# Shaping a minibinder against dihydrofolate reductase

Target, dihydrofolate reductase from a bilaterian animal: MKTKKLSLVVAACNNMGIGVDGKIPWTLRGDLKFFSRLTSGTEEEGKQNAVVMGRKTWFSIPDRFRPLPKRLNVVLSRNLTTPPEGAHHLAGSLEEAVKMLTESPVADSVDKVFIIGGNSVYKDALSHPSCHRVYLTRVYKDFTCDTYFPSMDNSFKLVSDPGIPSEMQEENGIEYKYEVYEKVE

Starting design, a three-helix minibinder of 69 residues: MSEEEVERLARESMEDGERLVREHRASGGEMTDEAKDDLFTKAFPGLVDLPEEAEQRLYRAFLEMVERQ

Here is the predicted structure of the unmutated complex.
């Protein structure tokens, strides 16, 4: 395989807000379980998936839960010279991360590549030639946010995925739904 | 994750749970079922892959801590 496809994973409320003051304004344990299963699930035996995130997203994970288990944790930063403690790899940009993940030796152990935030990383990923899917959790409630998921253009189409629940979910009075968008060639 | 690692993370995370409960009460918040679920998830965000039985034991331990406070 010459390049690996990129899949974004994101939860957004009604205004496509994804955060405020560096935090997610809602709490949905079902969505955390979904995230973990989606990003950990491999199709190739003996390999693991990679999760690519910005520095802010890395540090938003409590230190005792870093790195995210069963996944290759890649942090993006132009300012760091070595990976943050616990992270497996550092890259200066999304393009550098993709190159590393698609070339030996790292590529040999990597199945899928997920982009897990934040805003600038999502923006770069949506415009990247290898962008394939967006796994979007739609949270049907208004929250005040200062950070938003970038617009998807009309090359992204809603698709069905039998491994993804299609029914409305509900937790603590918040309704939410899983959507999958795929880039049309 | 080994069973020992899960127990350590659960113990360390319970300290965060205690803090979050104290902060919630200090702000005048009521400990409704919804608040307890919210605070549980915030304290234990990395322990979402546990077997159902183990997660229920953790949740009951969290609720016992809430009652002791």
């Amino acid at each position: 395989m010459k390049t690996k496809k990129l899949s974004l994973v994101v939860a957004a409320c009604n205004n496509m807000g994804i955060g405020v003051d560096g935090k997610i304004p809602w709490t949905l344990r079902g969505d955390l379980k979904f995230f973990s299963r989606l990003t950990s699930g491999t199709e190739e035996e003996g390999k693991q998936n990679a999760v690519v995130m910005g520095r802010k997203t890395w540090f938003s994970i409590p230190d005792r839960f870093r790195p995210l288990p069963k996944r290759l944790n890649v942090v993006l930063s132009r300012n760091l010279t070595t990976p943050p403690e616990g992270a497996h790899h550092l890259a200066g940009s999304l393009e550098e991360a993709v190159k590393m993940l698609t070339e030996s030796p790292v590529a040999d152990s990597v199945d899928k590549v997920f982009i897990i935030g934040g805003n600038s990383v999502y923006k770069d990923a949506l415009s990247h030639p290898s962008c394939h899917r967006v796994y979007l959790t739609r949270v049907y409630k208004d929250f005040t946010c200062d950070t938003y998921f970038p617009s998807m253009d009309n090359s992204f189409k809603l698709v069905s995925d039998p491994g993804i629940p299609s029914e409305m979910q509900e937790e603590n009075g918040i309704e939410y739904k899983y959507e999958v968008y795929e880039k049309v060639e | 994750m080994s069973e020992e690692e899960v127990e350590r993370l659960a113990r360390e995370s319970m300290e965060d749970g205690e803090r979050l409960v104290r902060e919630h009460r200090a702000s005048g918040g009521e400990m409704t079922d919804e608040a307890k679920d919210d605070l549980f998830t915030k304290a234990f965000p990395g322990l979402v892959d546990l077997p159902e039985e183990a997660e229920q034991r953790l949740y009951r331990a969290f609720l016992e801590m809430v009652e002791r406070q």

The site combined charged side chains with small nonpolar surfaces. The target's helices supplied R29, L32, K33, S36, R64 and F65, a strand supplied E171, and loops supplied T27 and N172. The binder's first helix lay against target R64 and F65, and its second ran past target T27 and R29. The loop that followed covered target L32, and the third helix offered an acidic side chain to target R29 and K33.

Every structure and binding outcome described here was computed rather than measured. Each trial applied one or more swaps to the best design so far, and swaps always refer to binder residues.

## Trial 1: S13A and A43S

Both swaps bordered target R64, which was hydrogen-bonded to S13 in the binder's first helix and to the backbone of A43 in its second. The variant was a far poorer predicted binder, and no reliable complex emerged. Alanine lacks the serine hydroxyl, so a lost bond to the arginine was a plausible cause, although A43S may also have contributed.

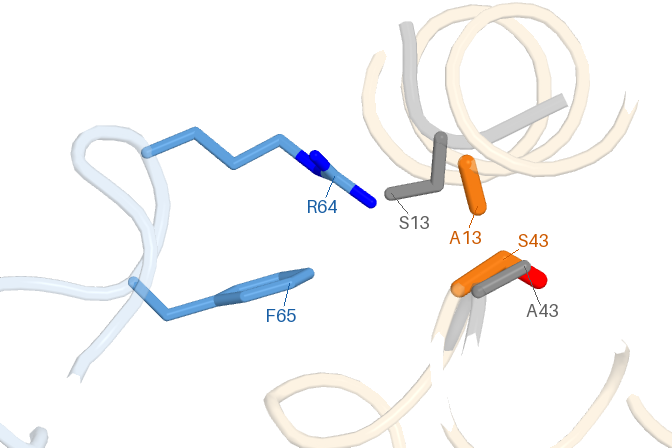
S13A and A43S beside target R64 and F65, with old side chains in gray, new ones in orange and target residues in blue. In every panel, a dashed line is a polar contact in that particular model; some don't hold up in repeat predictions, and the text doesn't count them.

## Trial 2: D38E, K42Y, A43R and L47E

In the binder's second helix, D38 hydrogen-bonded to target T27, K42 grazed it, and the A43 backbone bonded to target R64. Binder loop residue L47 rested on target F65 and bonded through its backbone to target R29. The swaps were predicted to impair binding severely, leaving the binder's placement uncertain. A positive charge near an arginine and a carboxylate near an aromatic ring were both possible liabilities.

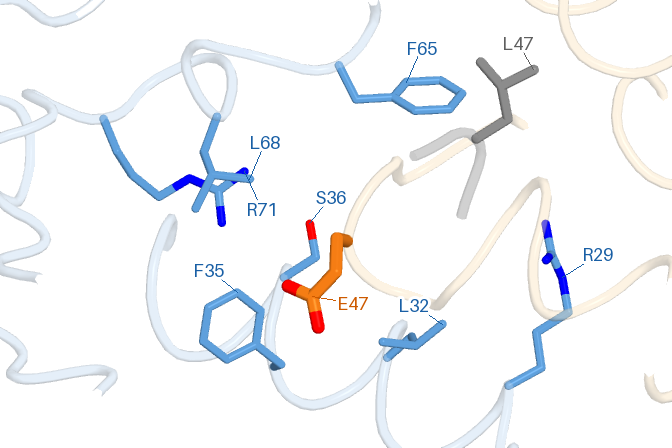
L47E, overlaid on the earlier design's pose, among target residues including R29, L32 and F65.

## Trial 3: L9S and F40L

Binder L9, in the first helix, lay against target R64 and F65, while binder F40, in the second, lay against target R29. Replacing both gave a much poorer predicted binder with no dependable docking. Each swap removed nonpolar surface, which may have been needed to cover the phenylalanine ring and the arginines' hydrocarbon stems.

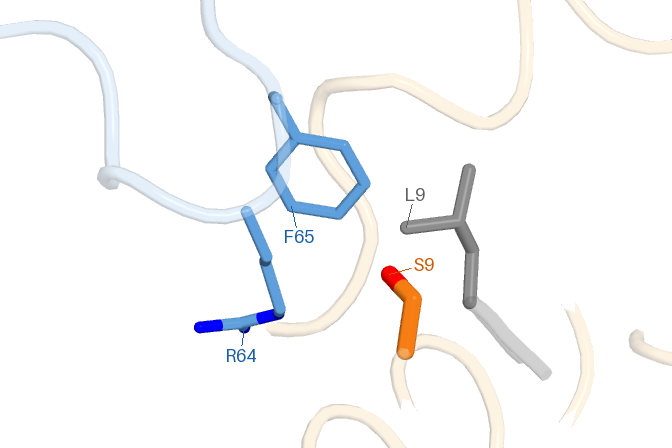
L9S next to target R64 and F65.

## Trial 4: E12K, S13D, E34R and F44I

Binder E12 brushed target R64, and binder S13 hydrogen-bonded to it. In the second helix, E34 just reached target N172, and the F44 backbone bonded to target R29. Predicted binding was greatly impaired, and the starting design was retained. With no trustworthy complex, the effects of the altered charges could not be separated from those of losing an aromatic ring.

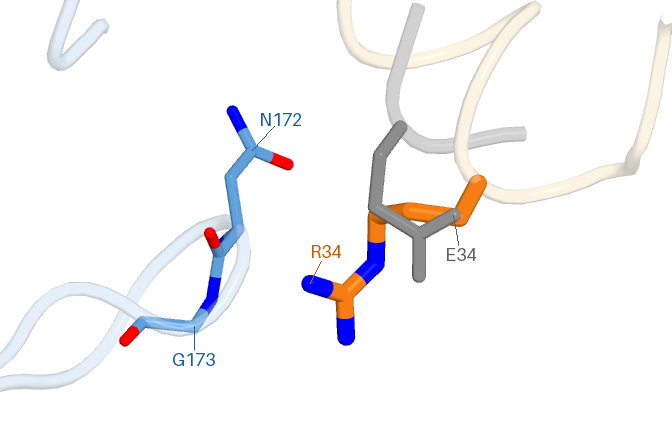
E34R near target N172 and G173.

## Trial 5: D38T

This swap replaced the second-helix aspartate that hydrogen-bonded to target T27. The result was a far better predicted binder and became the best design so far. Binder T38 packed against target T27 in place of the hydrogen bond. Threonine is neutral and carries a methyl group, so it probably settled against the target at a lower cost in shed water than a carboxylate did.

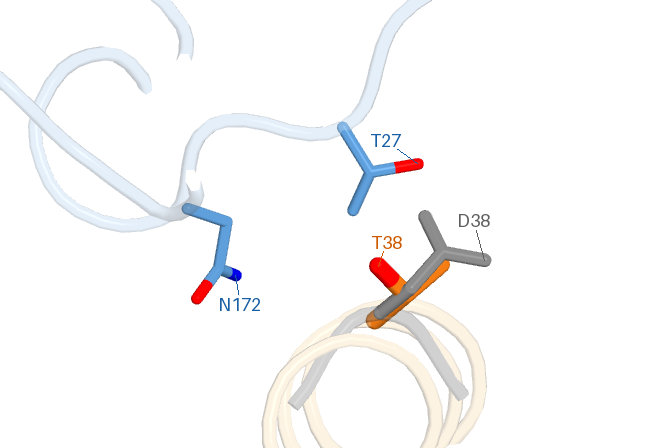
D38T with target T27 and N172.

## Trial 6: D37H

In the design carrying T38, the neighboring binder residue D37 leaned on target N172. Histidine there left predicted binding about the same and was not adopted. H37 packed against target E171 and N172 and hydrogen-bonded to the latter. Such polar groups can also bond to water, which may be why the added contacts brought no clear benefit.

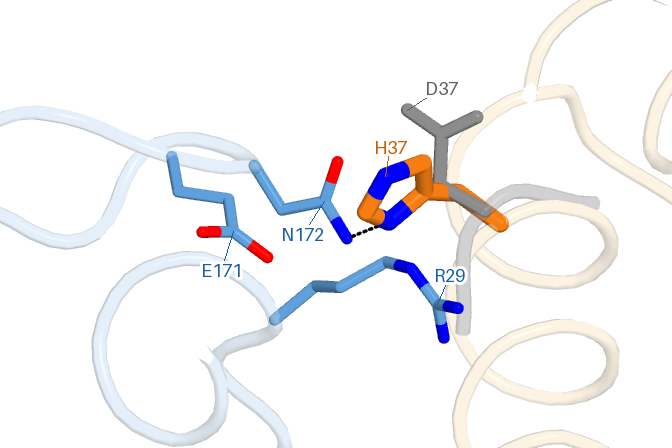
D37H with target R29, E171 and N172.

## Trial 7: E34D, K42L, F44V and E55D

Binder E34 rested on target N172, binder K42 skimmed target T27, and the binder's F44 backbone bonded to target R29. From the third helix, E55 formed salt bridges with target R29 and K33. This variant was a far poorer predicted binder that could not be placed reliably. Aspartate keeps the charge of glutamate but may have fallen short of those basic partners, and valine may have filled the phenylalanine's space poorly.

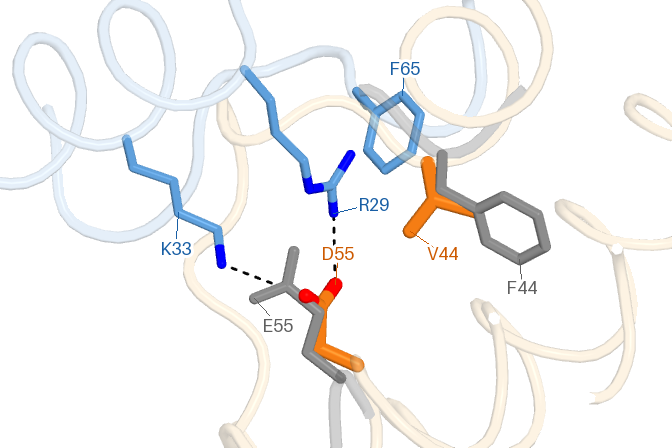
E55D and F44V with target R29, K33 and F65.

## Trial 8: M31L

M31 sat in the loop between the binder's first two helices and had no lasting contact with the target. Leucine there was predicted to impair binding sharply. It made no steady contact either, but binder D37 now hydrogen-bonded to target N172 and came close to the like charge of target E171. A shift within the binder may have introduced repulsion, though the contacts did not clearly explain so large a loss.

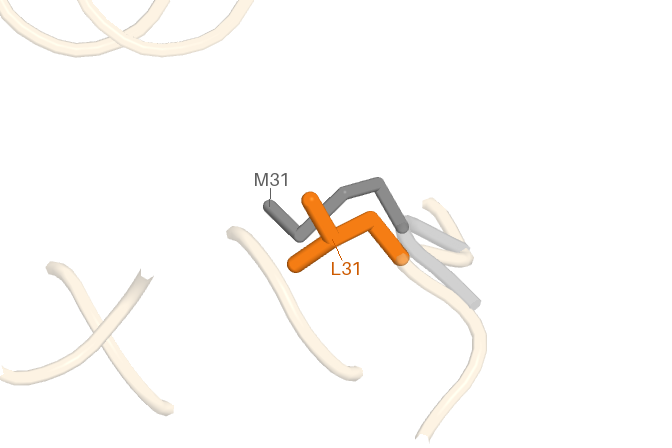
M31L, with no target residue near enough to be drawn.

## Trial 9: E12A and E34I

Binder E12 made only glancing contact with target R64, and binder E34 lay against target N172. Exchanging these glutamates for nonpolar residues produced a much poorer predicted binder, without a credible bound arrangement. The lost negative charge may have mattered at this largely basic site, or the branched isoleucine may have disturbed the second helix.

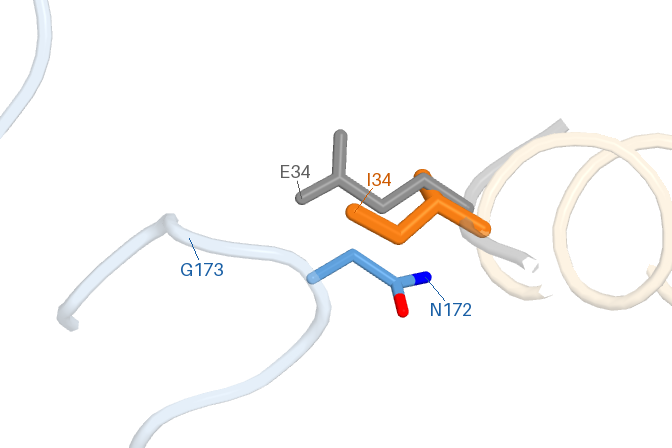
E34I near target N172 and G173.

## Trial 10: S13Q, D37N, T41G and K42T

Binder S13 hydrogen-bonded to target R64. Along the second helix, D37 touched target N172, T41 nestled against target T27 and R29, and K42 grazed target T27. Together the swaps were predicted to impair binding heavily, and the new contacts could not be determined. Glycine was one suspect, since it removes a packing side chain and tends to loosen helices.

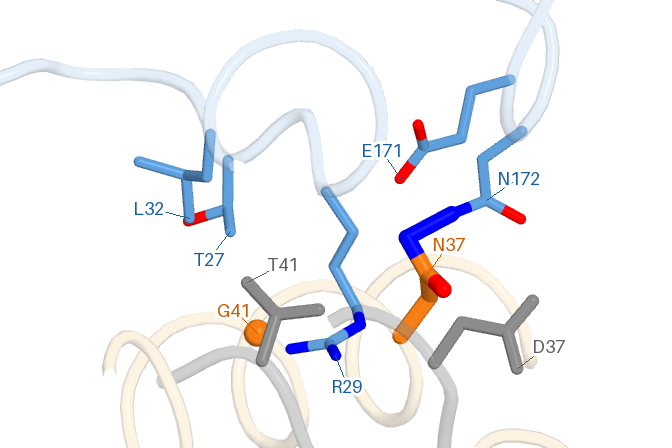
D37N and T41G among target T27, R29, L32, E171 and N172.

## Trial 11: S13K, E34Q, V48F and E55K

Binder S13 bonded to target R64, and binder E34 touched target N172. The binder's loop residue V48 fitted among target R29, L32 and K33, while its E55 paired with target R29 and K33. A far poorer predicted binder resulted, with no well-defined position on the target. Both new lysines probably faced positive charges, and phenylalanine may have been too large for the valine's niche.

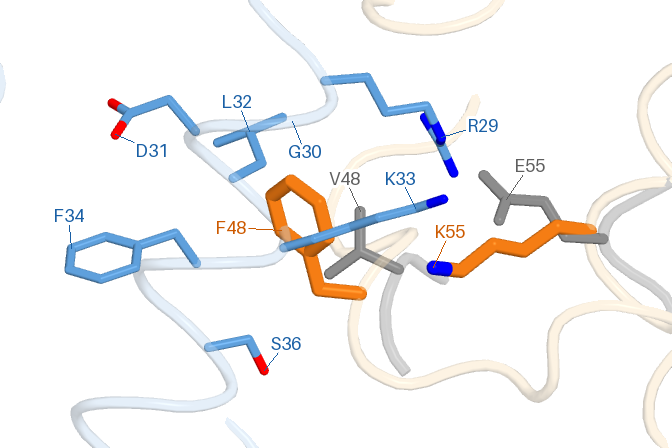
V48F and E55K, overlaid on the earlier design's pose, with target residues including R29, L32 and K33.

## Trial 12: L9I

Binder L9, which lay against target R64 and F65, was exchanged for its isomer. The swap was predicted to impair binding greatly. I9 kept the same partners, and binder D49 gained packing with target P69 and a salt bridge to target R71. However, binder D16 stopped packing against target R64, as did binder D37 against target N172. Branching closer to the backbone may have tilted the binder into a less favorable fit.

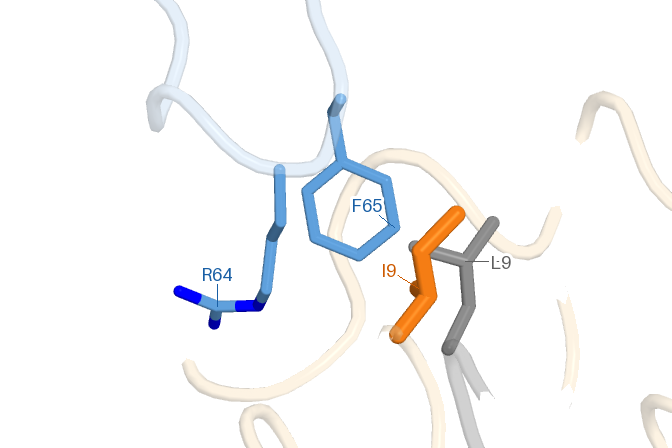
L9I next to target R64 and F65.

## Trial 13: L9E, S13Y, P45V and L47F

Binder L9, P45 and L47 all touched target F65, while L9 also packed against target R64 and binder S13 hydrogen-bonded to that arginine. The variant was a much poorer predicted binder with no reliable complex, so D38T remained the only swap carried forward. A new charge and bulky rings may have disrupted the close fit around these target residues.

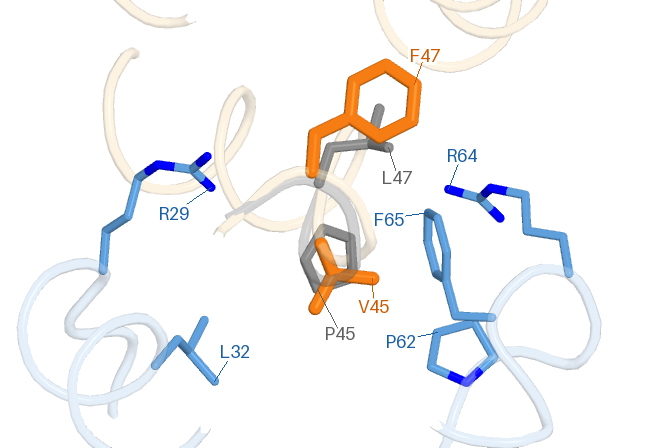
P45V and L47F with target R29, L32, P62, R64 and F65.

## Trial 14: D16E and D37H

D16, in the binder's first helix, packed against target R64 and formed a salt bridge with it, while binder D37 touched target N172. The pair was predicted to improve binding, and both swaps were kept. E16 only brushed target R64, and H37 lay against target E171. Binder T38 gained a hydrogen bond to target N172, while binder V48 lost its packing with target R29.

Because D37H alone had made little difference, the gain appeared to need D16E, by itself or together with the histidine. Glutamate favors helices more than aspartate does, which might have outweighed the lost salt bridge.

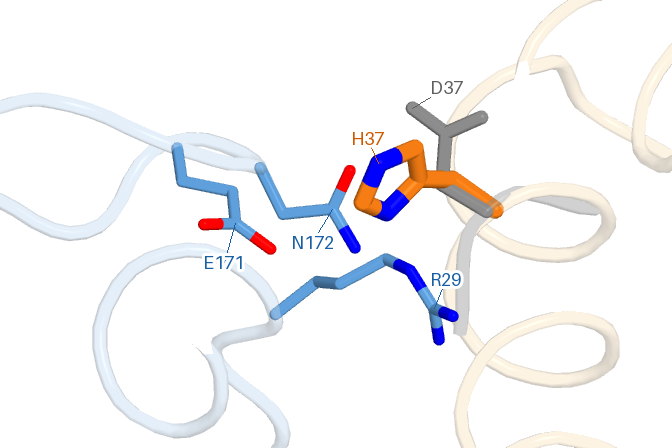
D37H beside target R29, E171 and N172.

## Trial 15: A43D

Binder A43 held target R64 through a backbone hydrogen bond. Aspartate there made the design a far poorer predicted binder. D43 formed a salt bridge with that arginine instead and touched target F65, and binder H37 and F44 gained contacts too. However, binder L9 lost its packing against target R64 and F65, and binder M1 parted from target P69. The new charge pair apparently could not compensate for the backbone bond and nonpolar packing it displaced.

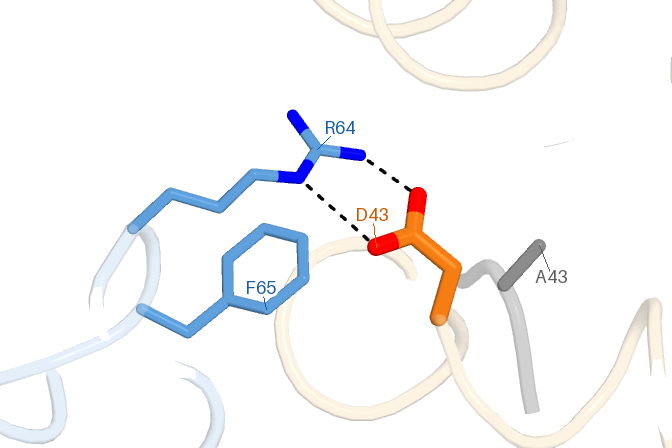
A43D next to target R64 and F65.

## Trial 16: E12W and A43Y

Binder E12 lightly touched target R64, to which the binder's A43 backbone was bonded. Placing aromatic residues at both positions was predicted to impair binding severely, and no convincing complex formed. Crowding around the arginine was a reasonable explanation, consistent with the poor showing of every variant that enlarged A43.

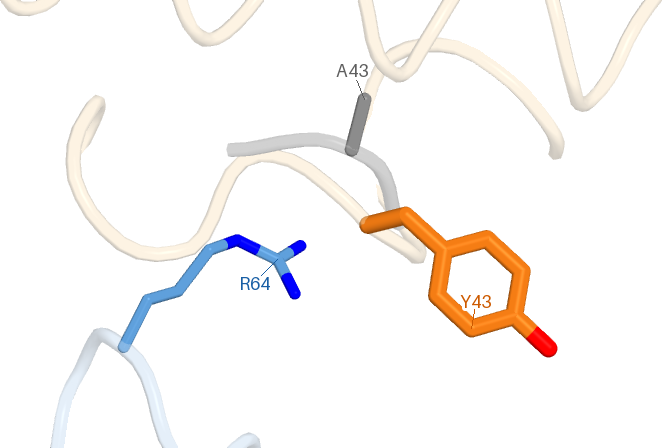
A43Y beside target R64.

## Trial 17: P45A, A54E, R57K and Y59K

Binder loop residue P45 rested on target P62 and F65, whereas A54, R57 and Y59 in the binder's third helix had no persistent target contact. The variant was a better predicted binder, and all four swaps were kept. A45 only grazed target R29, L32 and F65, and the third-helix replacements made no steady contact. Binder H37 gained a hydrogen bond to target E171 and packing with target N172, while binder M1 and L47 lost their packing with target P69 and F65, respectively. A more flexible loop or altered helix packing may have reseated the binder, but no single swap could be credited.

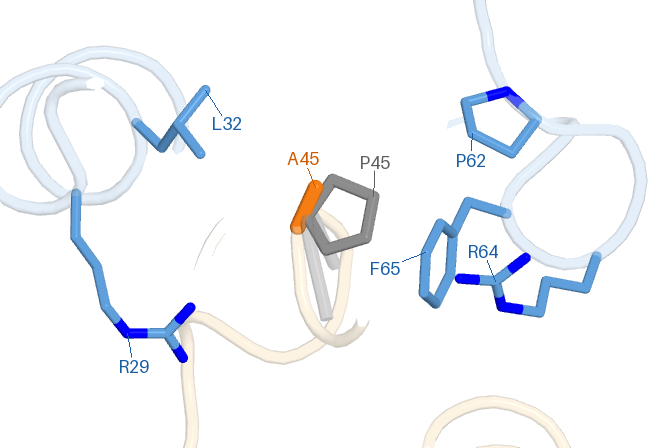
P45A with target R29, L32, P62, R64 and F65.

## The final design

The design from trial 17 was the best overall and a far better predicted binder than the start. It carried D16E, D37H, D38T, P45A, A54E, R57K and Y59K, and its interface was modelled with confidence.

Final sequence: MSEEEVERLARESMEEGERLVREHRASGGEMTDEAKHTLFTKAFAGLVDLPEEEEQKLKRAFLEMVERQ

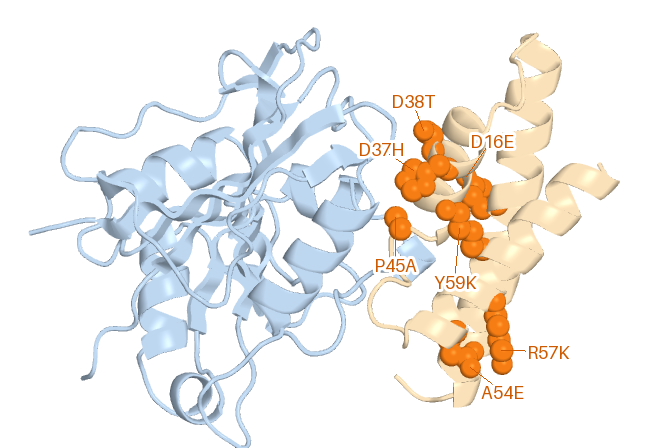
The whole final complex, with the target in pale blue, the binder in pale orange and side chains that differ from the start as orange spheres.

## What this target wants from a binder

Around target R64 and F65, the predictions favored a close fit: leucine at binder position 9, a small hydrogen-bonding serine at 13, and alanine at 43 with its backbone bonded to the arginine. Target R29 was held by packing from binder F40 and T41 and by the backbones of binder F44 and L47. Binder V48 supplied a compact nonpolar group for target L32 and K33, binder D49 bonded to target S36, and binder E55 supplied a long acidic side chain for target R29 and K33. Among these positions, only 9 and 43 were tested singly, so the other preferences were less certain.

Near target T27, E171 and N172, the clearest preference was for neutral threonine over aspartate at binder position 38. Histidine at 37 was favored in company with glutamate at 16.

The predictions argued against enlarging position 43 or changing the shape of the leucine at 9 and, more tentatively, against setting positive charges opposite the target's basic residues. Conservative swaps were not necessarily safe, even away from the interface at binder M31, and an added salt bridge was no advantage when established packing was lost with it.